# Designing a nanobody against a YqgQ family protein

The target is a YqgQ family protein from Bacillaceae.

Target sequence: MKKTVFEVQQLLKRFGMFVYTGNRLGDLELMEEELHELYDMKMIDQDLYLEARMILKAEMTKERDKYESNN

Starting nanobody, numbered sequentially along its chain: EVQLVESGGGLVQPGGSLRLSCAASGRTFSDYSVGWFRQAPGKGRELVASILSGRGNTYYPDSVEGRFTISRDNAKRMVYLQMNSLRAEDTAVYYCAAISASFSSDDYLYWGQGTQVTVSS

Co-folded model of the target and the binder:
Amino acid sequence: MKKTVFEVQQLLKRFGMFVYTGNRLGDLELMEEELHELYDMKMIDQDLYLEARMILKAEMTKERDKYESNN
Amino acid sequence: EVQLVESGGGLVQPGGSLRLSCAASGRTFSDYSVGWFRQAPGKGRELVASILSGRGNTYYPDSVEGRFTISRDNAKRMVYLQMNSLRAEDTAVYYCAAISASFSSDDYLYWGQGTQVTVSS
């Protein structure tokens, strides 16, 4: 199954936690914080948490690389 | 904190195979999820394989699925990337990176120095 940031967004929306700010790096950081909160509260299991977190970190890396390349 | 060193890169012909190794140091290696990333000239780093801490679930993007296999040996503090059926588009510097399960203001990926893989006839 393809795993994307969209699927992480849908997971967070299920718990009413997704906030769109219009800043992609900032939104990814907020998603990571919200994902961690769900895990701490036992609302998601470890496998889902770790999978979603790796997806977010990979996307943040790509986004930061764009920023460094353009600056 | 964890330190990572990649090895096993080199020059290989299309259709060939290479096995990359990532040696880790630090006390809590088994608690880290590890990813292999690659960076072609002029491109950003992209994830090509990951292996999670815990049960060790793996992930691959479509571009390498079926050709690349990630594995880990926590006792030896090693992560491996077996690359088969290599193509010219796989040419890149390959990095291993580790992410802690803990969350903090300094939470980010820890990176190795990279190892060059060149696929050319």
């Amino acid at each position: 199954m393809k795993k994307t940031v969209f699927e992480v967004q849908q997971l967070l929306k299920r718990f009413g936690m997704f906030v769109y700010t219009g800043n992609r790096l900032g939104d990814l950081e907020l998603m990571e914080e919200e994902l961690h909160e769900l895990y701490d509260m036992k609302m998601i299991d470890q496998d889902l948490y770790l999978e979603a977190r790796m997806i977010l970190k990979a996307e943040m890396t790509k986004e930061r690389d764009k920023y460094e390349s353009n600056n | 904190e964890v330190q990572l060193v990649e090895s096993g890169g080199g020059l290989v012909q299309p259709g060939g195979s290479l096995r990359l190794s990532c040696a880790a140091s630090g006390r809590t290696f088994s608690d880290y999820s590890v990813g292999w990333f690659r960076q072609a000239p002029g491109k950003g780093r992209e994830l090509v394989a990951s292996i999670l801490s815990g049960r060790g679930n793996t992930y691959y993007p479509d571009s390498v699925e079926g050709r690349f296999t990630i594995s880990r040996d926590n006792a030896k503090r090693m992560v491996y990337l077996q690359m088969n059926s290599l193509r010219a588009e796989d040419t890149a510097v390959y990095y291993c990176a580790a992410i802690s399960a803990s969350f903090s203001s300094d939470d980010y990926l820890y990176w190795g120095q990279g190892t060059q893989v060149t696929v050319s006839s």

All structures and binding effects described here were predicted by computer rather than measured.

1. The first variant was R55S/A101P. The nanobody's Arg55, in CDR2, formed a salt bridge with the target's Asp47, while the backbone of Ala101, in CDR3, hydrogen-bonded to the target's Arg53. The pair was predicted to be harmful, and the model could not place the nanobody reliably. Serine gives up the charge and proline constrains the backbone, but their effects could not be separated.

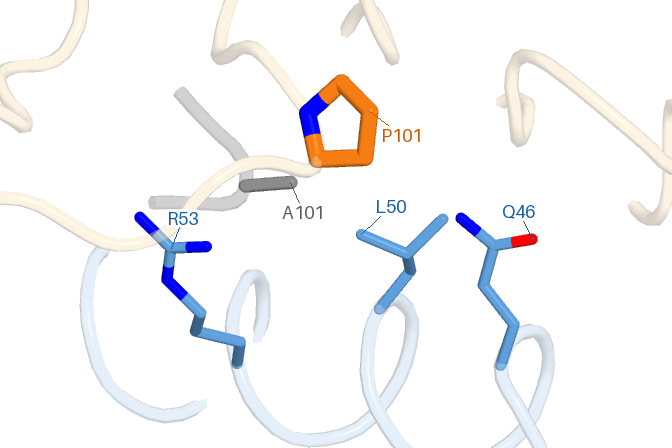
A101P beside target Gln46, Leu50 and Arg53, with the old side chain in gray, the new one in orange and target residues in blue. Only one of the repeated predictions is pictured each time, with dashes for its possible hydrogen bonds; some don't hold up in repeat predictions, and the text doesn't count them.

2. G54R/S102M enlarged two small residues: Gly54 in CDR2, which had no consistent target contact, and Ser102 in CDR3, which grazed the target's Arg53. The calculation disfavored this variant and left its binding mode uncertain. Added bulk or the loss of glycine's flexibility may have disturbed a loop.

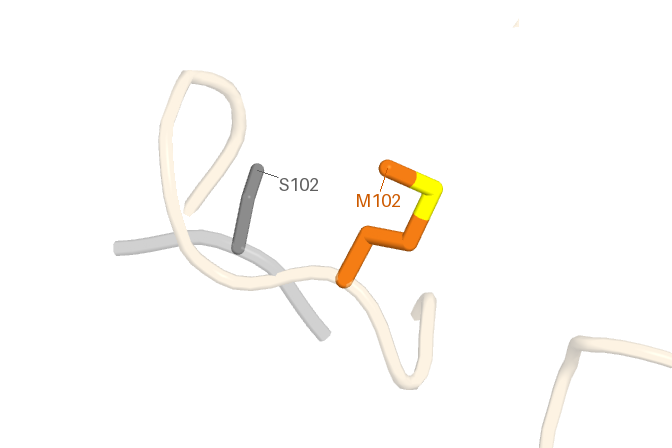
S102M, with no target residue close enough to be drawn.

3. I99V trimmed one carbon from CDR3's Ile99, which rested against the target's Arg53 and Lys57. It was predicted to be harmless but brought no gain, so isoleucine stayed. Valine only brushed Arg53, Met54 and Lys57, suggesting that a slightly smaller hydrophobic side chain could still do the job.

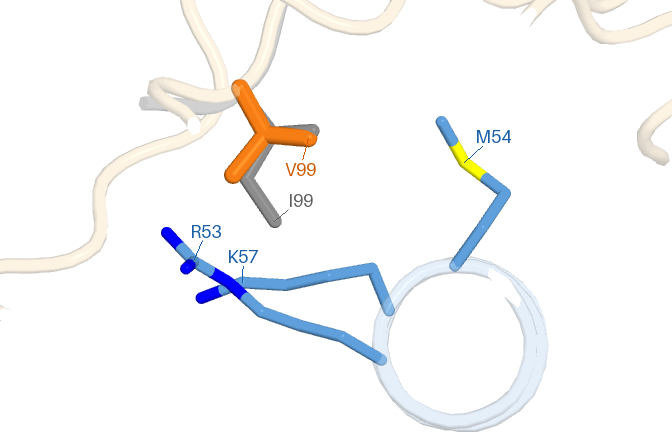
I99V beside target Arg53, Met54 and Lys57.

4. S102T added a methyl group to the serine at the edge of the target's Arg53. Predicted binding was essentially unchanged. Threonine made no lasting contact, and although the neighboring Ala101 now leaned on the target's Leu50, that brought no net benefit.

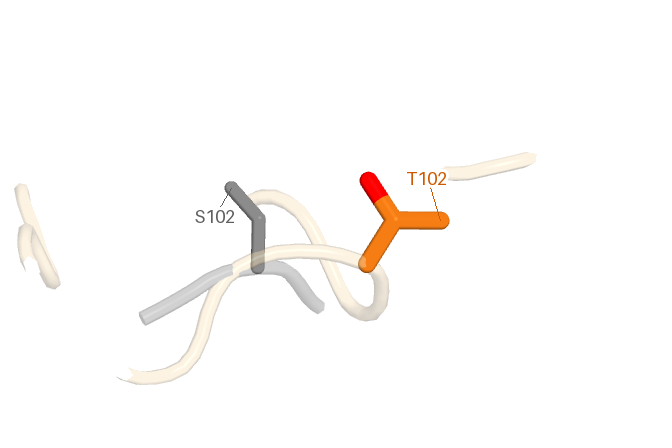
S102T, with the old binder laid onto the new pose and no target residue close enough to be drawn.

5. G35S/R55L put a side chain on CDR1's Gly35, which lightly touched the target's Met54, and replaced the arginine paired with the target's Asp47. Together they were predicted to diminish binding, and no dependable complex emerged. Serine may have crowded Met54, or leucine may have been a poor neighbor for a carboxylate.

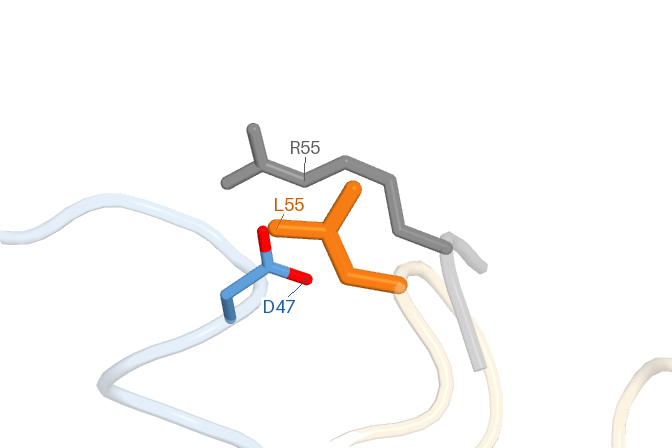
R55L beside target Asp47.

6. S102E introduced a negative charge at the CDR3 serine that skimmed the target's Arg53. The calculation neither favored nor disfavored it. Despite the opposite charges, glutamate remained only in glancing contact and formed no salt bridge. This side chain probably lay too far out on the rim to matter much.

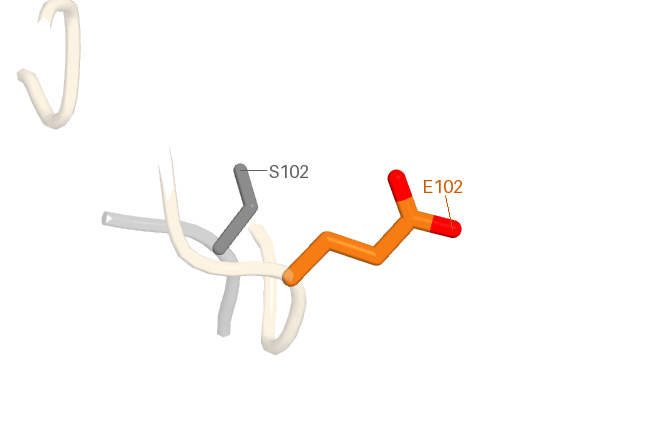
S102E, with no target residue near enough to be shown.

7. L52F placed an aromatic ring in CDR2, where Leu52 nestled against the target's Leu50 and Glu51. The mutation was predicted to be harmful, leaving the nanobody's placement in doubt. A plausible reading is that there was too little room against this helix for a larger, stiffer side chain.

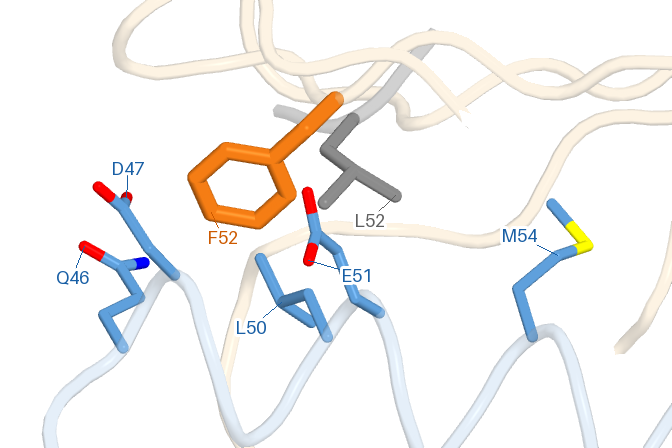
L52F beside target Gln46, Asp47, Leu50, Glu51 and Met54.

8. G35R/G54A replaced two glycines, the first just touching the target's Met54 and the second without a regular partner. This combination was disfavored by the calculation, which found no convincing arrangement of the two proteins. Arginine may have been too large for the space by Met54, though the alanine could also have strained CDR2.

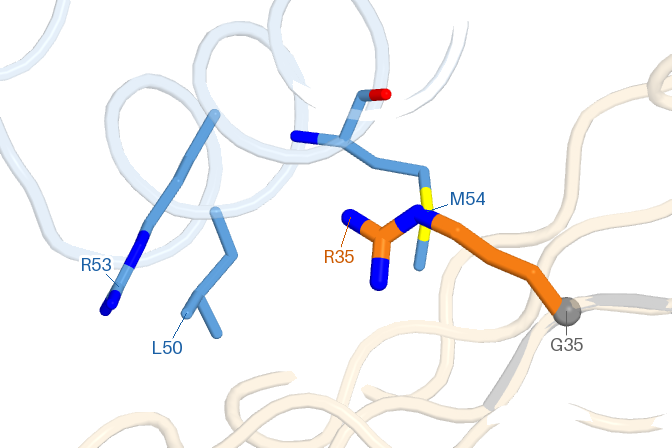
G35R laid onto the earlier design's pose, beside target Leu50, Arg53 and Met54.

9. L52S/A101P shrank the leucine lying against the target's Leu50 and Glu51, and put proline at the alanine whose backbone bonded to the target's Arg53. The pair was predicted to boost binding and became the baseline. Ser52 lightly touched Asp47, and Pro101 settled against Gln46 and Leu50. Elsewhere, the nanobody's Phe37 gained packing with Met54, its Gly54 backbone hydrogen-bonded to Asp47, and its Arg55 added a salt bridge to Asp45. The smaller residue may have let CDR2 approach this acidic patch while proline supplied nonpolar contact. Neither mutation was tested alone, and A101P had also been part of the disfavored first variant.

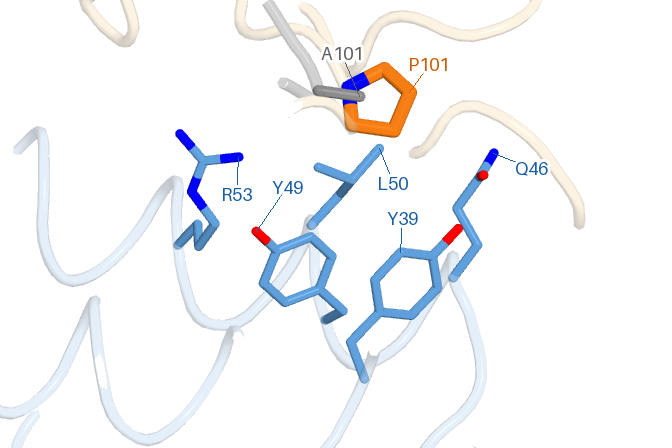
A101P beside target Tyr39, Gln46, Tyr49, Leu50 and Arg53.

10. F103Y added a hydroxyl to CDR3's Phe103, which in the new baseline lay across the target's Glu32, Glu33 and His36. The change was predicted to be harmless, with no advantage to carry forward. Tyrosine kept only the His36 contact, hinting that the ring's packing against histidine mattered more than its contact with the glutamates.

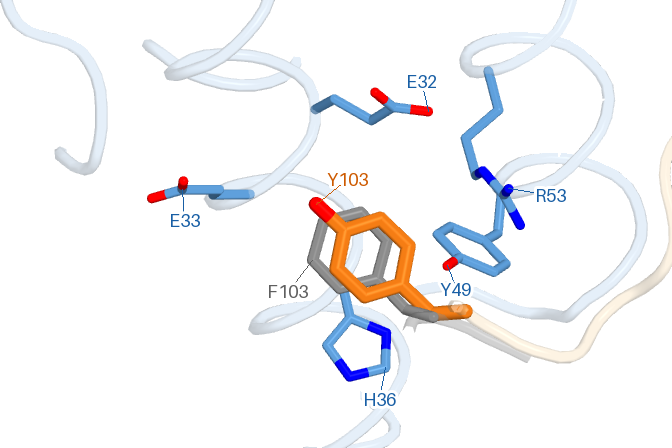
F103Y beside target Glu32, Glu33, His36, Tyr49 and Arg53.

11. S52D put a carboxylate on the newly installed CDR2 serine, which just reached the target's Asp47. Predicted binding was sharply diminished, and the model no longer settled on a trustworthy complex. Repulsion is the likely cause, since Asp47 and nearby Glu51 already made this part of the target negative.

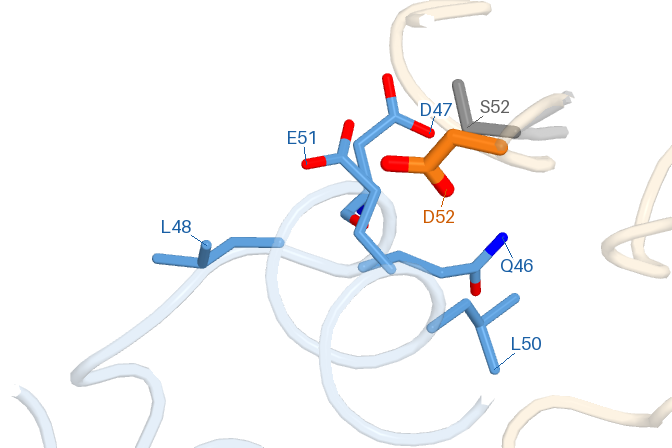
S52D laid onto the earlier design's pose, beside target Gln46, Asp47, Leu48, Leu50 and Glu51.

12. Y59F removed the hydroxyl from CDR2's Tyr59, which had only faint contact with Met1 and Lys3 at the target's N-terminus. It made no real difference to predicted binding, and the baseline stood. Phenylalanine rested on the target's Thr4 instead, so the tyrosine hydroxyl had apparently contributed little.

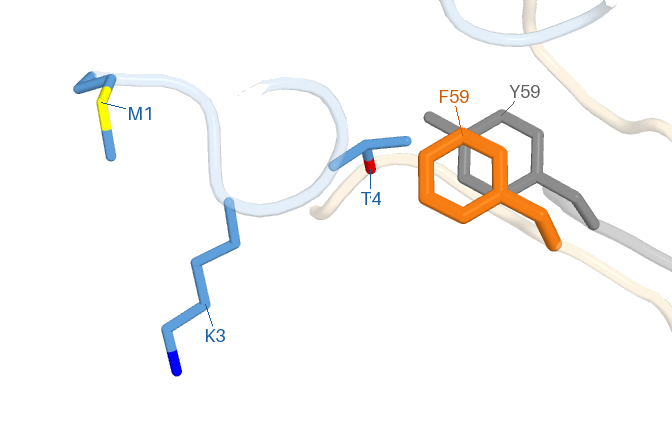
Y59F beside target Met1, Lys3 and Thr4.

13. S33D placed a charge in CDR1, where Ser33 sat against the target's Leu50. The calculation disfavored it and could not position the nanobody with confidence. Aspartate is costly to strip of water, and a leucine surface offers no compensation, which may explain the result. The target's nearby Glu51 could have added repulsion.

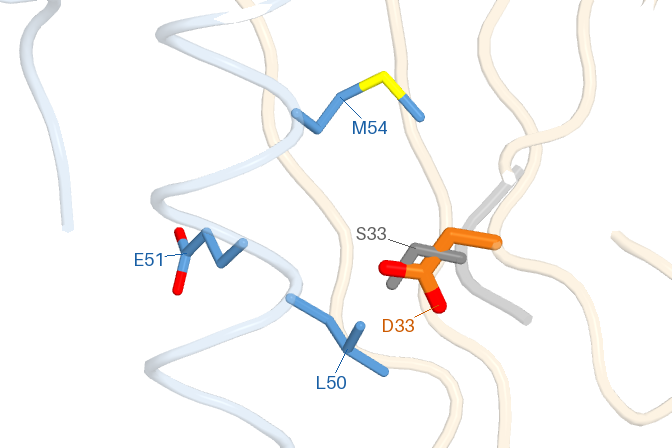
S33D beside target Leu50, Glu51 and Met54.

14. G54K/I99K introduced two lysines. The Gly54 backbone now bonded to the target's Asp47, and Ile99 lay against the target's Arg53 and Lys57. This variant was predicted to be very harmful, with no well-defined binding mode. Lys99 would have brought a positive charge up to two others, while Lys54 may have distorted CDR2. Either could have been responsible.

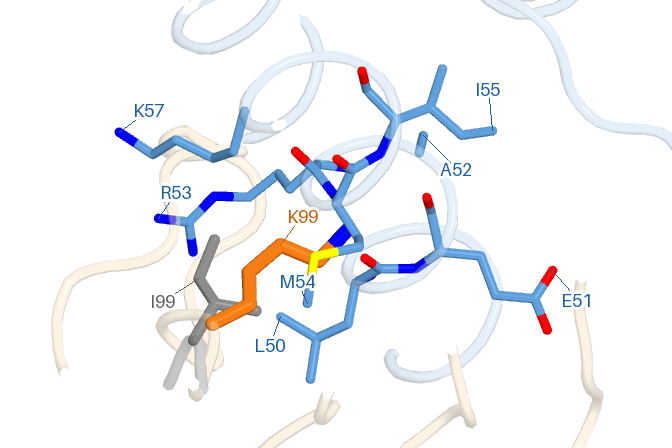
I99K laid onto the earlier design's pose, with target residues including Arg53, Met54 and Lys57.

15. R55N removed the charge from Arg55, which formed salt bridges with the target's Asp45 and Asp47, and also met Asp47 through packing and a backbone hydrogen bond. The calculation was indifferent, and arginine was retained. Asparagine lost both salt bridges but preserved the other two interactions. In this baseline, close fit and backbone bonding seemed more important than the charge.

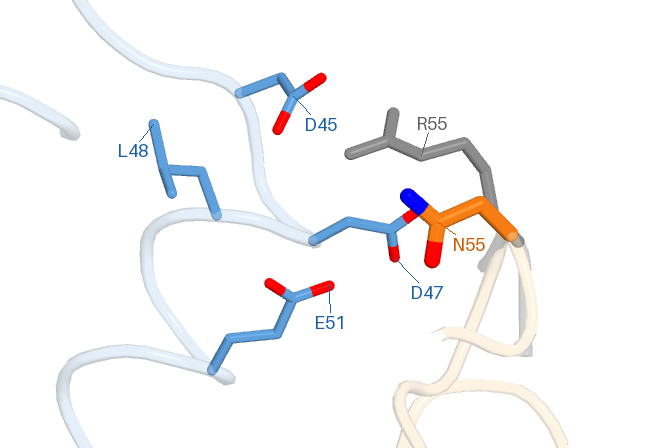
R55N beside target Asp45, Asp47, Leu48 and Glu51.

16. I99P/D107N altered two CDR3 residues facing the target's Arg53 and Lys57. Ile99 packed against both, while Asp107 made a salt bridge to Arg53 and a backbone hydrogen bond to Lys57, although it also sat near the like-charged Glu32. The pair was strongly disfavored by the calculation, and no credible complex was found. Proline may have bent the loop, or losing the salt bridge may have outweighed any relief from repulsion.

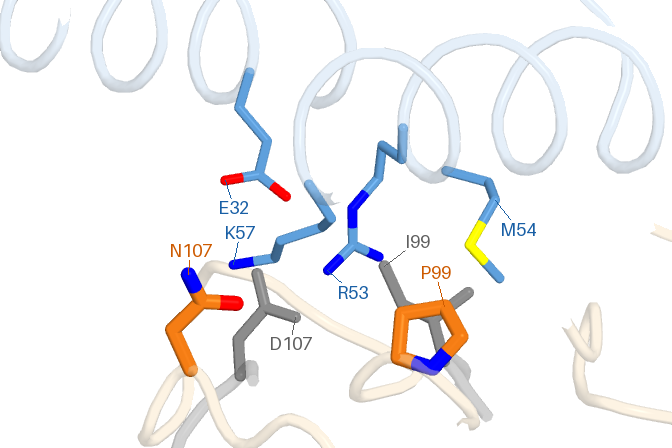
D107N and I99P laid onto the earlier design's pose, beside target Glu32, Arg53, Met54 and Lys57.

17. Y59N put a small amide in place of the tyrosine that grazed the target's Met1 and Lys3. It was predicted to boost binding greatly and became the baseline. Asn59 packed against Lys2 and Lys3 and hydrogen-bonded to the Lys3 backbone, while the nanobody's Ser102 gained a backbone hydrogen bond to Arg53. A short polar side chain could apparently engage the exposed N-terminal backbone in a way that neither aromatic ring had.

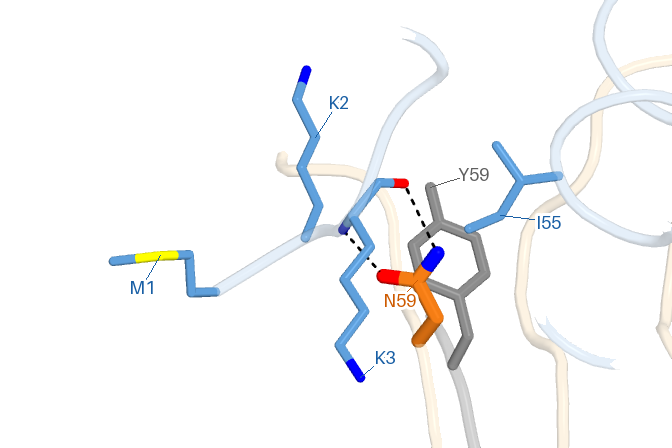
Y59N beside target Met1, Lys2, Lys3 and Ile55.

18. S33A removed the hydroxyl from the CDR1 serine resting on the target's Leu50. The mutation was predicted to be helpful and was kept. Alanine maintained that contact, and the nanobody's Asn59 gained a further hydrogen bond, to the backbone of the target's Lys2. A methyl group probably suited the leucine surface better than a polar group, consistent with the earlier result for aspartate.

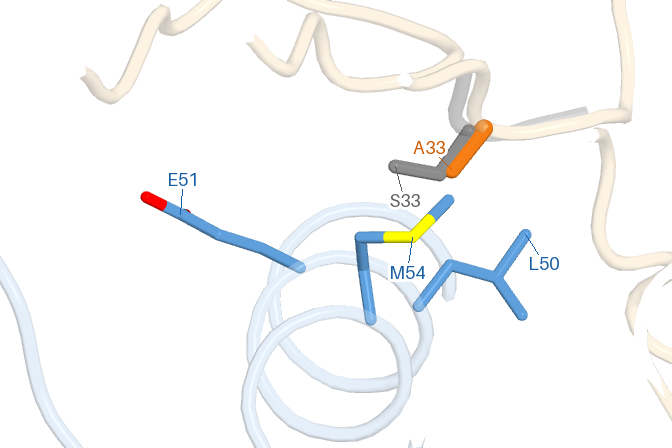
S33A beside target Leu50, Glu51 and Met54.

The best design carried S33A/L52S/Y59N/A101P. The calculation favored it far above the starting nanobody and modelled its interface with confidence.

Final sequence: EVQLVESGGGLVQPGGSLRLSCAASGRTFSDYAVGWFRQAPGKGRELVASISSGRGNTNYPDSVEGRFTISRDNAKRMVYLQMNSLRAEDTAVYYCAAISPSFSSDDYLYWGQGTQVTVSS

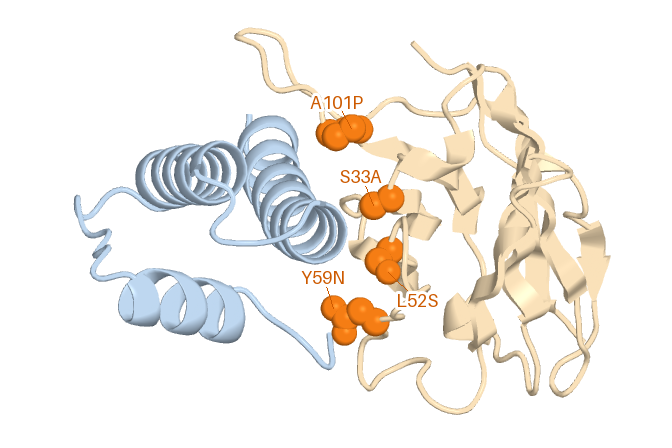
The whole final complex, with the target in pale blue, the binder in pale orange and side chains that differ from the start as orange spheres.

The predictions favor a binder that covers the target's helix from Gln46 to Asp65 with compact, largely nonpolar side chains. Alanine at nanobody position 33 and proline at 101 met Leu50, while Phe37, Leu47, Leu109 and Trp111 covered Met54, Ala58 and Thr61. Framework Arg45 paired with Asp65, though these framework contacts were never varied. Isoleucine or valine at 99 suited the target's Arg53 and Lys57, and either phenylalanine or tyrosine at 103 suited His36. Position 102 tolerated serine, threonine or glutamate.

At the polar edges, the predictions favor short hydrogen-bonding side chains and well-placed backbone. Ser52 and the backbone of nanobody residues 53 to 55 gripped the target's Asp47, with either arginine or asparagine acceptable at 55. Asparagine at 59, the clearest single gain, engaged the backbone of the target's Lys2 and Lys3.

The predictions argue against aspartate at 33 or 52 and a bulky ring at 52. Replacing Gly35, Gly54 or Asp107, or putting lysine or proline at 99, also looks risky, although those mutations were only ever disfavored as parts of pairs.